# Designing a small helical binder for an ABM domain-containing protein

How does a binder cover an oily patch while satisfying the charges around it? This site on an ABM domain-containing protein sets a valine and a tryptophan among glycines, arginines and acidic side chains. All structures here are computed, as are the binding outcomes judged from their interfaces; nothing is measured.

The target: MRTKQNGHPAEKLSVVYSVHVVEGGEQGFLDAYERIRKSVAAVPGHLIDRLGEPIDDSRQWVISSEWETPEHFFAWQQGEDHRALLEPLRVWVDQTQSLRFRIIQETVGAKP

The starting binder, 94 residues long: SQEEREAALVEEIFQELMGIAATMDPNDPKAIERAVEEVLREKLKGLSLAEQMSILLKIISKLIDAMDGTLGMPTALKAAQKYMVRVYAEDQAQ

In silico complex, binder last:
């Protein structure tokens, strides 16, 4: 159930970018990610970025990010800076999928 | 300049790989792979691993941009990526 108000509430966007890394290209992908991650973190509205390594041998990696608003993300995604910034990653992958979710509820764990 | 020479080599190799993708039998992926590997080996011979990586990244980016309905292109791209993985691993071992 979503909260309804006058105007859109300040809801964060979650972006899940799933990538299949070419066989043997895992280190190249990691190195490319390391080179760009701080530039991505500096994009207006970007809140957090998490790189997830597969725990099996699927070579299916995930870059999970959160944004202040969907508008921030789409403004970046449509800009030329987006393509130029992510170019170093795409040579190491052969399949990608991007899913976008409005975060409507968040529960923080009770213990560290 | 060095950049101009590199760009010319990138274009030369890219055109050869496009030719392989367009003319070779897509049902014989090993033949395509061997042809791609041979072009890369011959054209990159004598260059440092760093120079080879710079050129390979640009070629692969151009192949990705050129993806269309040409049946040999997925195989040619995969072969180029496999070559790049090998060069990168050798460079990292230095």
């Amino acid at each position: 159930m979503r909260t309804k108000q006058n105007g859109h509430p300040a809801e964060k966007l979650s972006v899940v970018y799933s990538v299949h890394v070419v066989e043997g290209g895992e280190q190249g992908f990691l190195d490319a990610y390391e080179r760009i991650r701080k530039s991505v973190a500096a994009v207006p509205g970007h809140l957090i970025d998490r790189l997830g390594e597969p725990i099996d041998d699927s070579r299916q990696w995930v870059i999970s990010s959160e944004w202040e608003t969907p508008e921030h993300f789409f403004a970046w995604q449509q800009g030329e800076d987006h393509r130029a910034l992510l170019e170093p990653l795409r040579v190491w992958v052969d399949q990608t999928q991007s899913l976008r979710f409005r975060i409507i509820q968040e529960t923080v764990g009770a213990k560290p | 300049s060095q950049e101009e020479r590199e760009a010319a080599l990138v274009e030369e190799i890219f055109q050869e790989l496009m030719g392989i993708a367009a003319t070779m039998d897509p049902n014989d992926p090993k033949a395509i792979e061997r042809a791609v590997e041979e072009v890369l080996r011959e054209k990159l011979k004598g260059l440092s691993l760093a120079e080879q990586m710079s050129i390979l990244l640009k070629i692969i980016s151009k192949l990705i941009d050129a993806m269309d309905g040409t049946l040999g292109m997925p195989t040619a791209l995969k072969a180029a990526q496999k070559y790049m993985v090998r060069v990168y691993a050798e460079d990292q071992a230095q």

From binder helix 3, Met53 touches target Trp92, Leu57 and Ile60 meet Val91, and Ser61, Ile64 and Asp65 face the target's Arg83, Glu87 and Arg90. Helix 4 contributes Gln81, Met84, Val85 and Tyr88. Each variant is made from, and compared with, the best so far, our working design.

1. Does swapping aspartate 65 to threonine, valine 85 to asparagine and tyrosine 88 to glutamine weaken or strengthen the association? It greatly weakens predicted binding. The original residues form salt bridges with target Arg83 and Arg90, cover Gly24, and contact Gly28, Asp31 and Trp92, respectively. The variant cannot be placed reliably, and we cannot single out one swap.

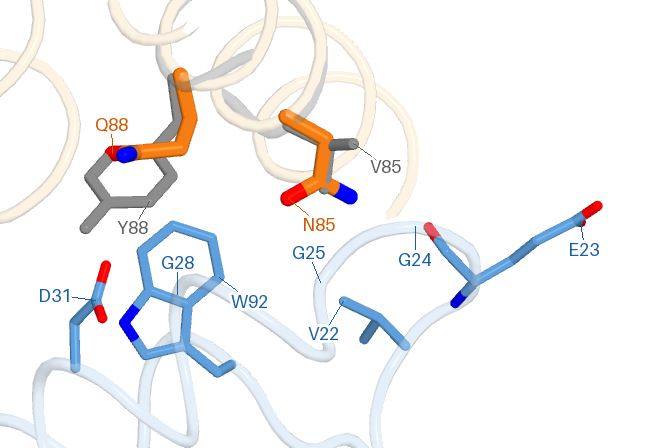
Tyrosine 88 to glutamine and valine 85 to asparagine, overlaid on the earlier pose, with old side chains gray, new ones orange and target residues, including Gly24, Asp31 and Trp92, blue. Dashes in these pictures mark polar contacts in a single prediction; some don't hold up in repeat predictions, and the text doesn't count them.

2. Is a colleague correct that tyrosine 88 to glutamate gives poorer binding? Yes, far poorer in the prediction, with no dependable bound arrangement. Tyrosine lies against target Gly28 and Trp92 and hydrogen-bonds to Asp31. Glutamate removes the ring and brings a negative charge that Asp31 probably repels.

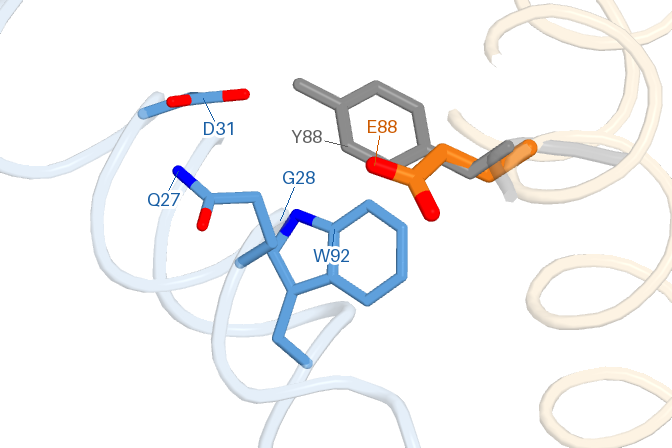
Tyrosine 88 to glutamate, with target Gly28, Asp31 and Trp92.

3. Does lysine 78 to arginine make the binder hold more tightly? Yes, it is predicted to, and Arg78 joins the working design. Neither side chain at this helix 4 position touches the target steadily here, so the contacts leave the gain unexplained.

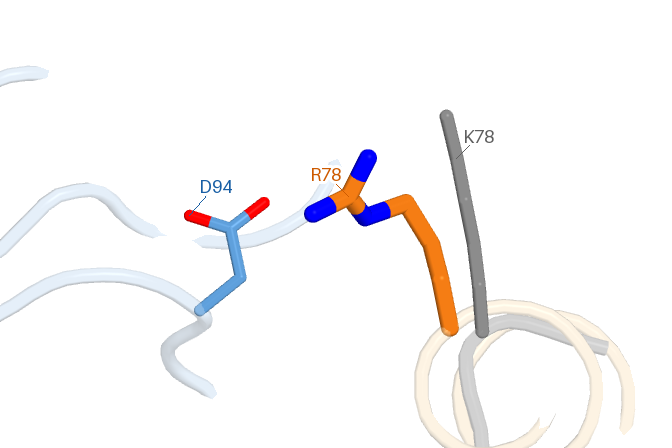
Lysine 78 to arginine, with target Asp94.

4. Would tyrosine 88 to phenylalanine make binding worse or better? Much worse, as modelled. The ring still rests on target Gly28 and Trp92 and also reaches Gln27, but without the hydroxyl it cannot hydrogen-bond to Asp31. Since only one oxygen is removed, that bond looks important.

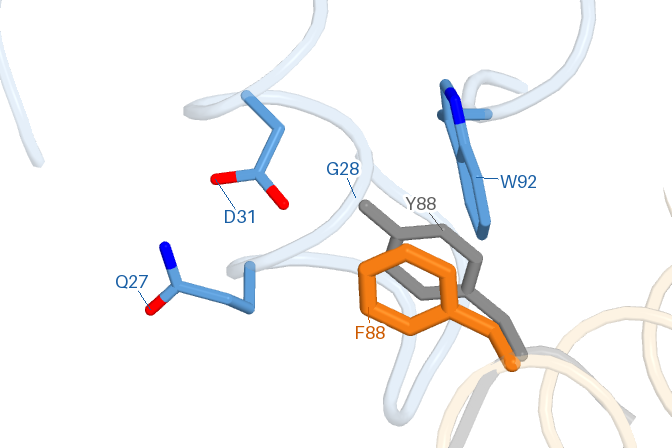
Tyrosine 88 to phenylalanine, with target Gln27, Gly28, Asp31 and Trp92.

5. Do leucine 57 to tryptophan and aspartate 65 to glutamine weaken or strengthen the association? They are predicted to weaken it. Tryptophan keeps leucine's contact with target Val91 and adds Glu87 and Pro88. Glutamine trades the arginine salt bridges for a hydrogen bond to Glu87, while binder Ser61 gains packing against Glu87 but loses its backbone hydrogen bond with Arg90. The gains apparently fail to repay the losses.

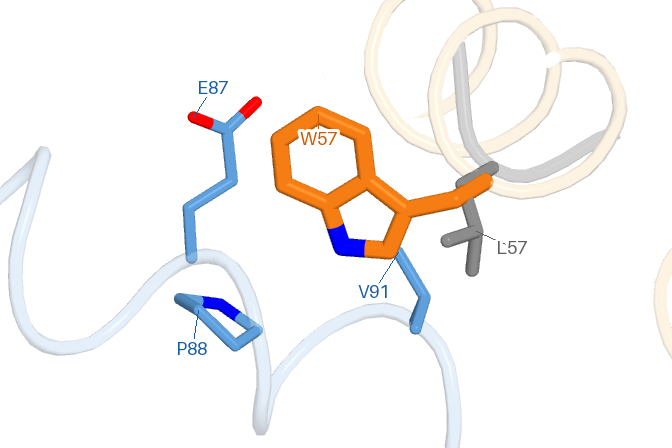
Leucine 57 to tryptophan, with target Glu87, Pro88 and Val91.

6. A colleague expects tyrosine 88 to serine to bind more poorly; would you agree? The prediction does, by a wide margin, and finds no convincing placement. Serine has a hydroxyl, but is probably too short to reach target Asp31, and offers no ring to cover Gly28 and Trp92.

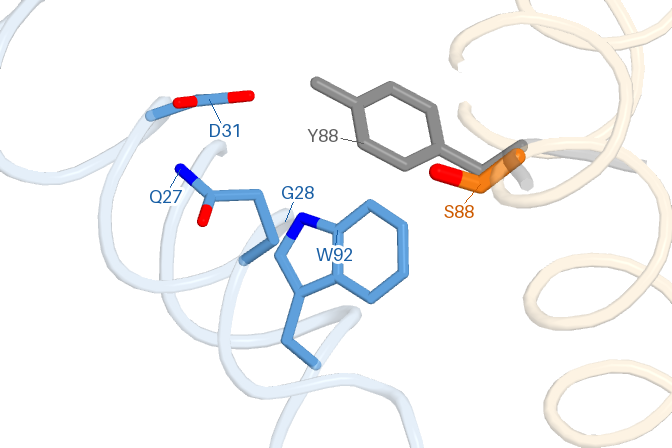
Tyrosine 88 to serine, with target Gly28, Asp31 and Trp92.

7. Does the variant with isoleucine 60 to lysine and tyrosine 88 to methionine bind more tightly? No, far less tightly by computation, and its position is uncertain. Lysine puts a charge where isoleucine meets the target's nonpolar Val91, and methionine cannot donate tyrosine's hydrogen bond to Asp31. Either could be costly.

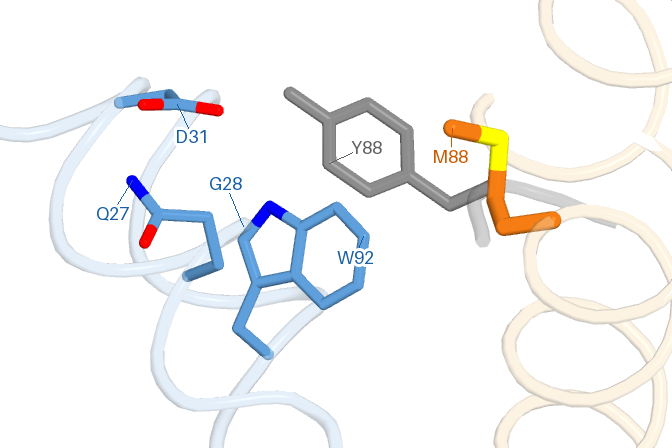
Tyrosine 88 to methionine, overlaid on the earlier pose, with target Gly28, Asp31 and Trp92.

8. Suppose we swap methionine 53 to valine, leucine 57 to phenylalanine and glutamine 81 to asparagine: worse or better? Predicted binding is far worse, with no trustworthy complex. The shorter residues may fall short of target Trp92, which Met53 touches, and the backbone of Val91 and Val93, where Gln81 hydrogen-bonds. Phenylalanine may also fit Val91 differently from leucine; these effects cannot be separated.

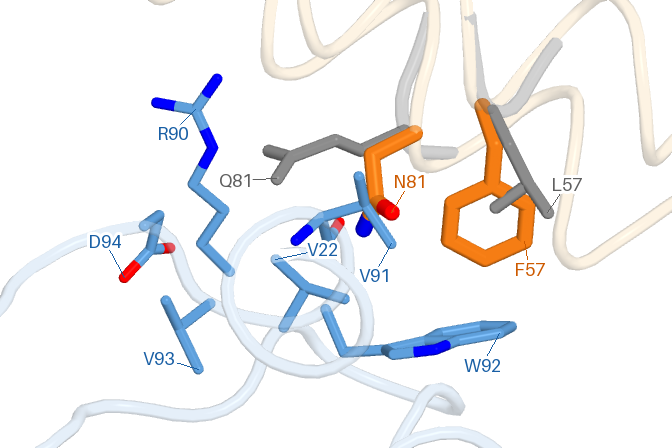
Glutamine 81 to asparagine and leucine 57 to phenylalanine, overlaid on the earlier pose, with target Val91, Trp92 and Val93.

9. Do leucine 57 to proline and aspartate 65 to tyrosine weaken or strengthen the association? They strengthen it in the prediction, and both are kept. Proline retains the contact with target Val91, while tyrosine leans on Arg83 in place of the salt bridges. Binder Ser61, Val85 and Tyr88 gain packing against Glu87, Trp92 and Gln27, respectively, though Ser61 loses its bond with Arg90. Proline usually strains a helix, but perhaps a small reseating pays off here.

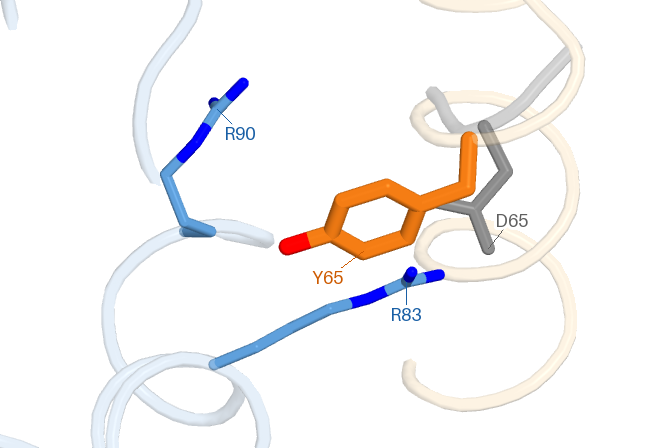
Aspartate 65 to tyrosine, with target Arg83 and Arg90.

10. Is it true, as a colleague thinks, that methionine 84 to serine binds more poorly? Yes, modelled binding falls sharply. Methionine lies across target Val91 and Trp92, which serine only grazes. Binder Gln81 gains contacts with Arg90 and Val91, while Ser61 loses its hydrogen bond to Glu87. The oily patch seems to need the longer side chain.

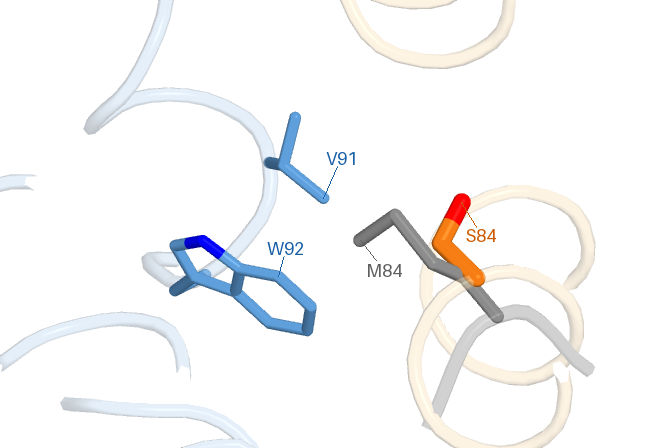
Methionine 84 to serine, with target Val91 and Trp92.

11. Do glutamate 16 to leucine, tyrosine 65 to aspartate and proline 74 to glutamate give tighter binding? Yes, tighter as predicted, and all three enter the working design. Asp65 recovers its salt bridges with target Arg83 and Arg90, although binder Ser61 and Gln81 lose packing against Glu87 and Val22. Charge pairing is a plausible cause, but positions 16 in helix 1 and 74 in helix 4, without steady target contacts before or after, could help indirectly.

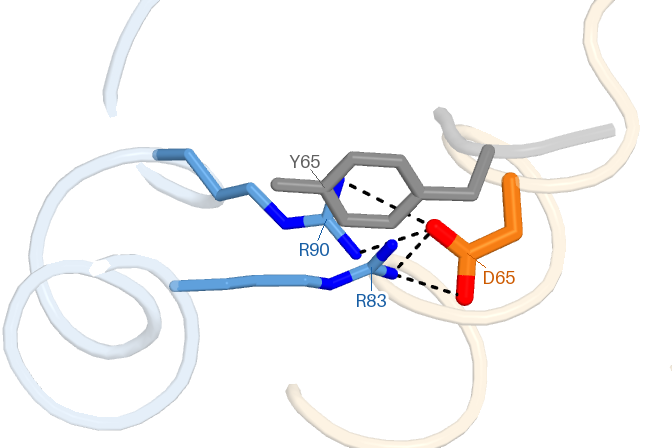
Tyrosine 65 to aspartate, with target Arg83 and Arg90.

12. Would isoleucine 64 to valine, arginine 78 to tyrosine and glutamine 81 to isoleucine make binding worse or better? Far worse by prediction, leaving the docking unresolved. In the working design, Ile64 touches target Arg90, and Arg78 now rests against Asp94. Both contacts are at risk, and isoleucine's side chain cannot reproduce Gln81's hydrogen bonds to the target backbone.

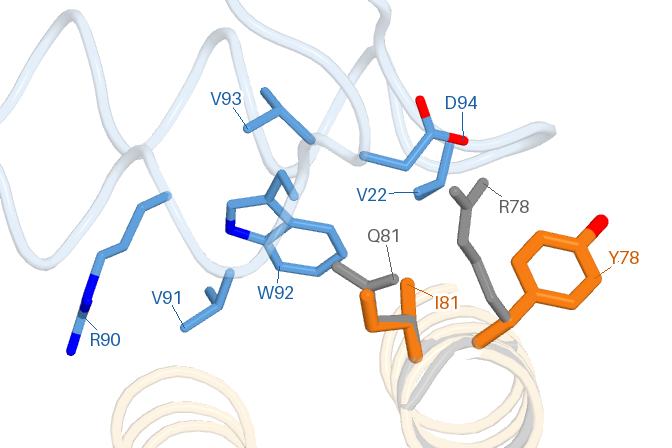
Glutamine 81 to isoleucine and arginine 78 to tyrosine, overlaid on the earlier pose, with target Val91, Val93 and Asp94.

13. Do methionine 53 to histidine, methionine 84 to tryptophan and valine 85 to phenylalanine weaken or strengthen the association? They weaken the computed association greatly. Trp84 still meets target Val91 and Trp92, and Phe85 adds Val22 and Gly25 to valine's contacts. Yet position 53 lets go of Trp92, and binder Pro57 leaves Val91. The bulky rings may prop helix 3 away.

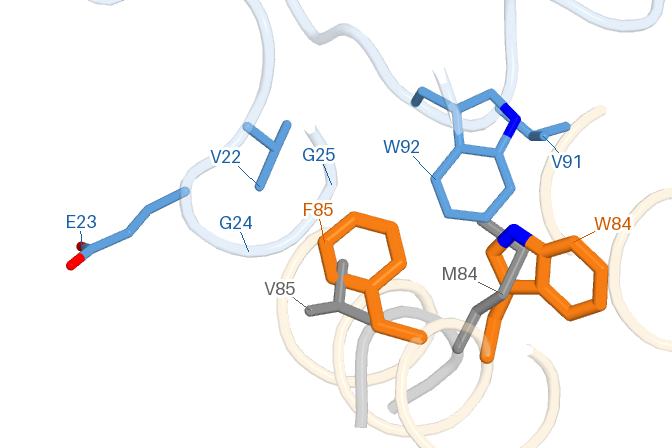
Valine 85 to phenylalanine and methionine 84 to tryptophan, with target Gly24, Val91 and Trp92.

14. Would you side with a colleague who expects poorer binding from methionine 53 to isoleucine with valine 85 to leucine? Predicted binding is indeed much poorer. Leucine keeps target Trp92 but exchanges Gly24 for Val22. Binder Ser61, Ile64 and Gln81 gain contacts, but again position 53 loses Trp92 and Pro57 loses Val91, suggesting that these central contacts matter more.

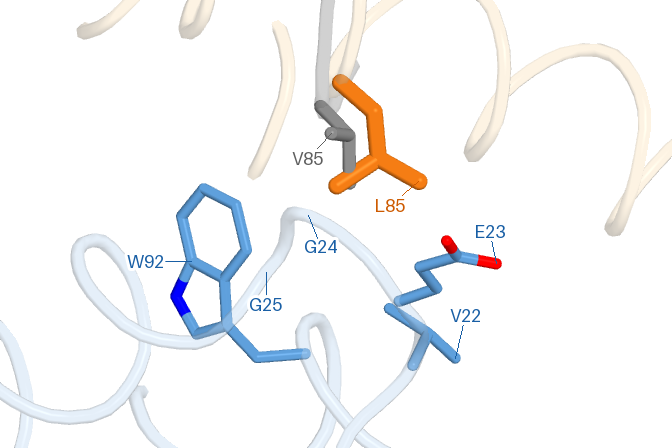
Valine 85 to leucine, with target Val22, Gly24 and Trp92.

15. Does the variant with serine 61 to threonine and methionine 84 to alanine bind more tightly? No, it is expected to bind far less tightly. Serine's hydrogen bonds with target Glu87 and Arg90 give way to glancing contact, and alanine scarcely reaches Val91 and Trp92. This echoes serine at 84, though threonine may share the blame.

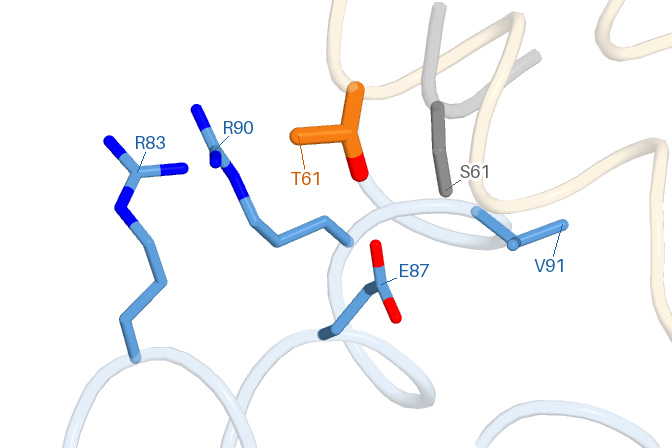
Serine 61 to threonine, with target Arg83, Glu87 and Arg90.

16. Would valine 85 to tyrosine make binding worse or better? Much worse, the model predicts. Tyrosine keeps target Gly24 and Trp92, adds Val22 and Gly25, and hydrogen-bonds to the Val91 backbone. Meanwhile binder Met53 and Pro57 lose Trp92 and Val91, and Arg78 moves from Asp94 to Val22. One oversized residue appears to gain contacts at its neighbours' expense.

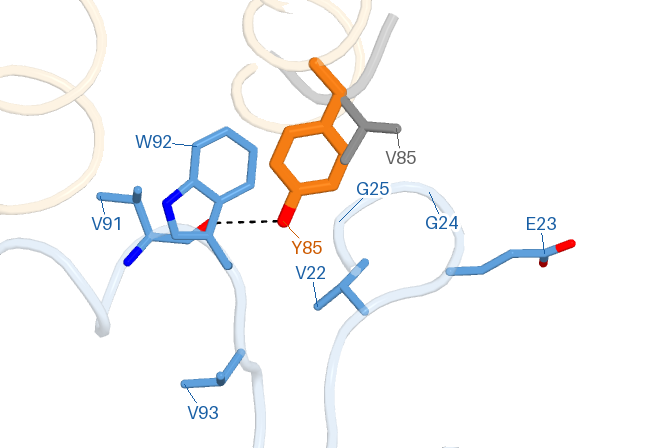
Valine 85 to tyrosine, with target Val22, Gly24, Val91 and Trp92.

The best design is variant 11, predicted to bind far better than the start. It carries glutamate 16 to leucine, leucine 57 to proline, proline 74 to glutamate and lysine 78 to arginine.

Its sequence: SQEEREAALVEEIFQLLMGIAATMDPNDPKAIERAVEEVLREKLKGLSLAEQMSILPKIISKLIDAMDGTLGMETALRAAQKYMVRVYAEDQAQ

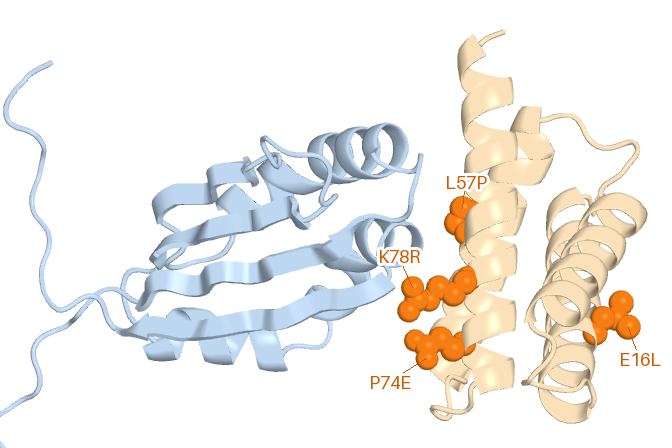
The final complex, with the target pale blue, the binder pale orange and side chains that differ from the start as orange spheres.

What, then, does this target want? The predictions favor close nonpolar cover of its Val91 and Trp92, supplied by binder Met53, Pro57, Ile60, Met84 and Val85. Position 84 does best with methionine's reach, and position 85, against target Gly24, with compact valine.

Around that core, they favor specific polar partners on the binder: Tyr88, with both its ring and its hydroxyl for target Asp31, and Asp65 opposite Arg83 and Arg90. Gln81 bonding to the target backbone, and Ser61 and Ile64 beside Arg90, also look worth keeping, though they change only alongside other swaps. Arginine is preferred to lysine at 78. The predictions discourage replacing Tyr88, shrinking Met84 or enlarging Val85, even when the new side chain makes extra contacts of its own.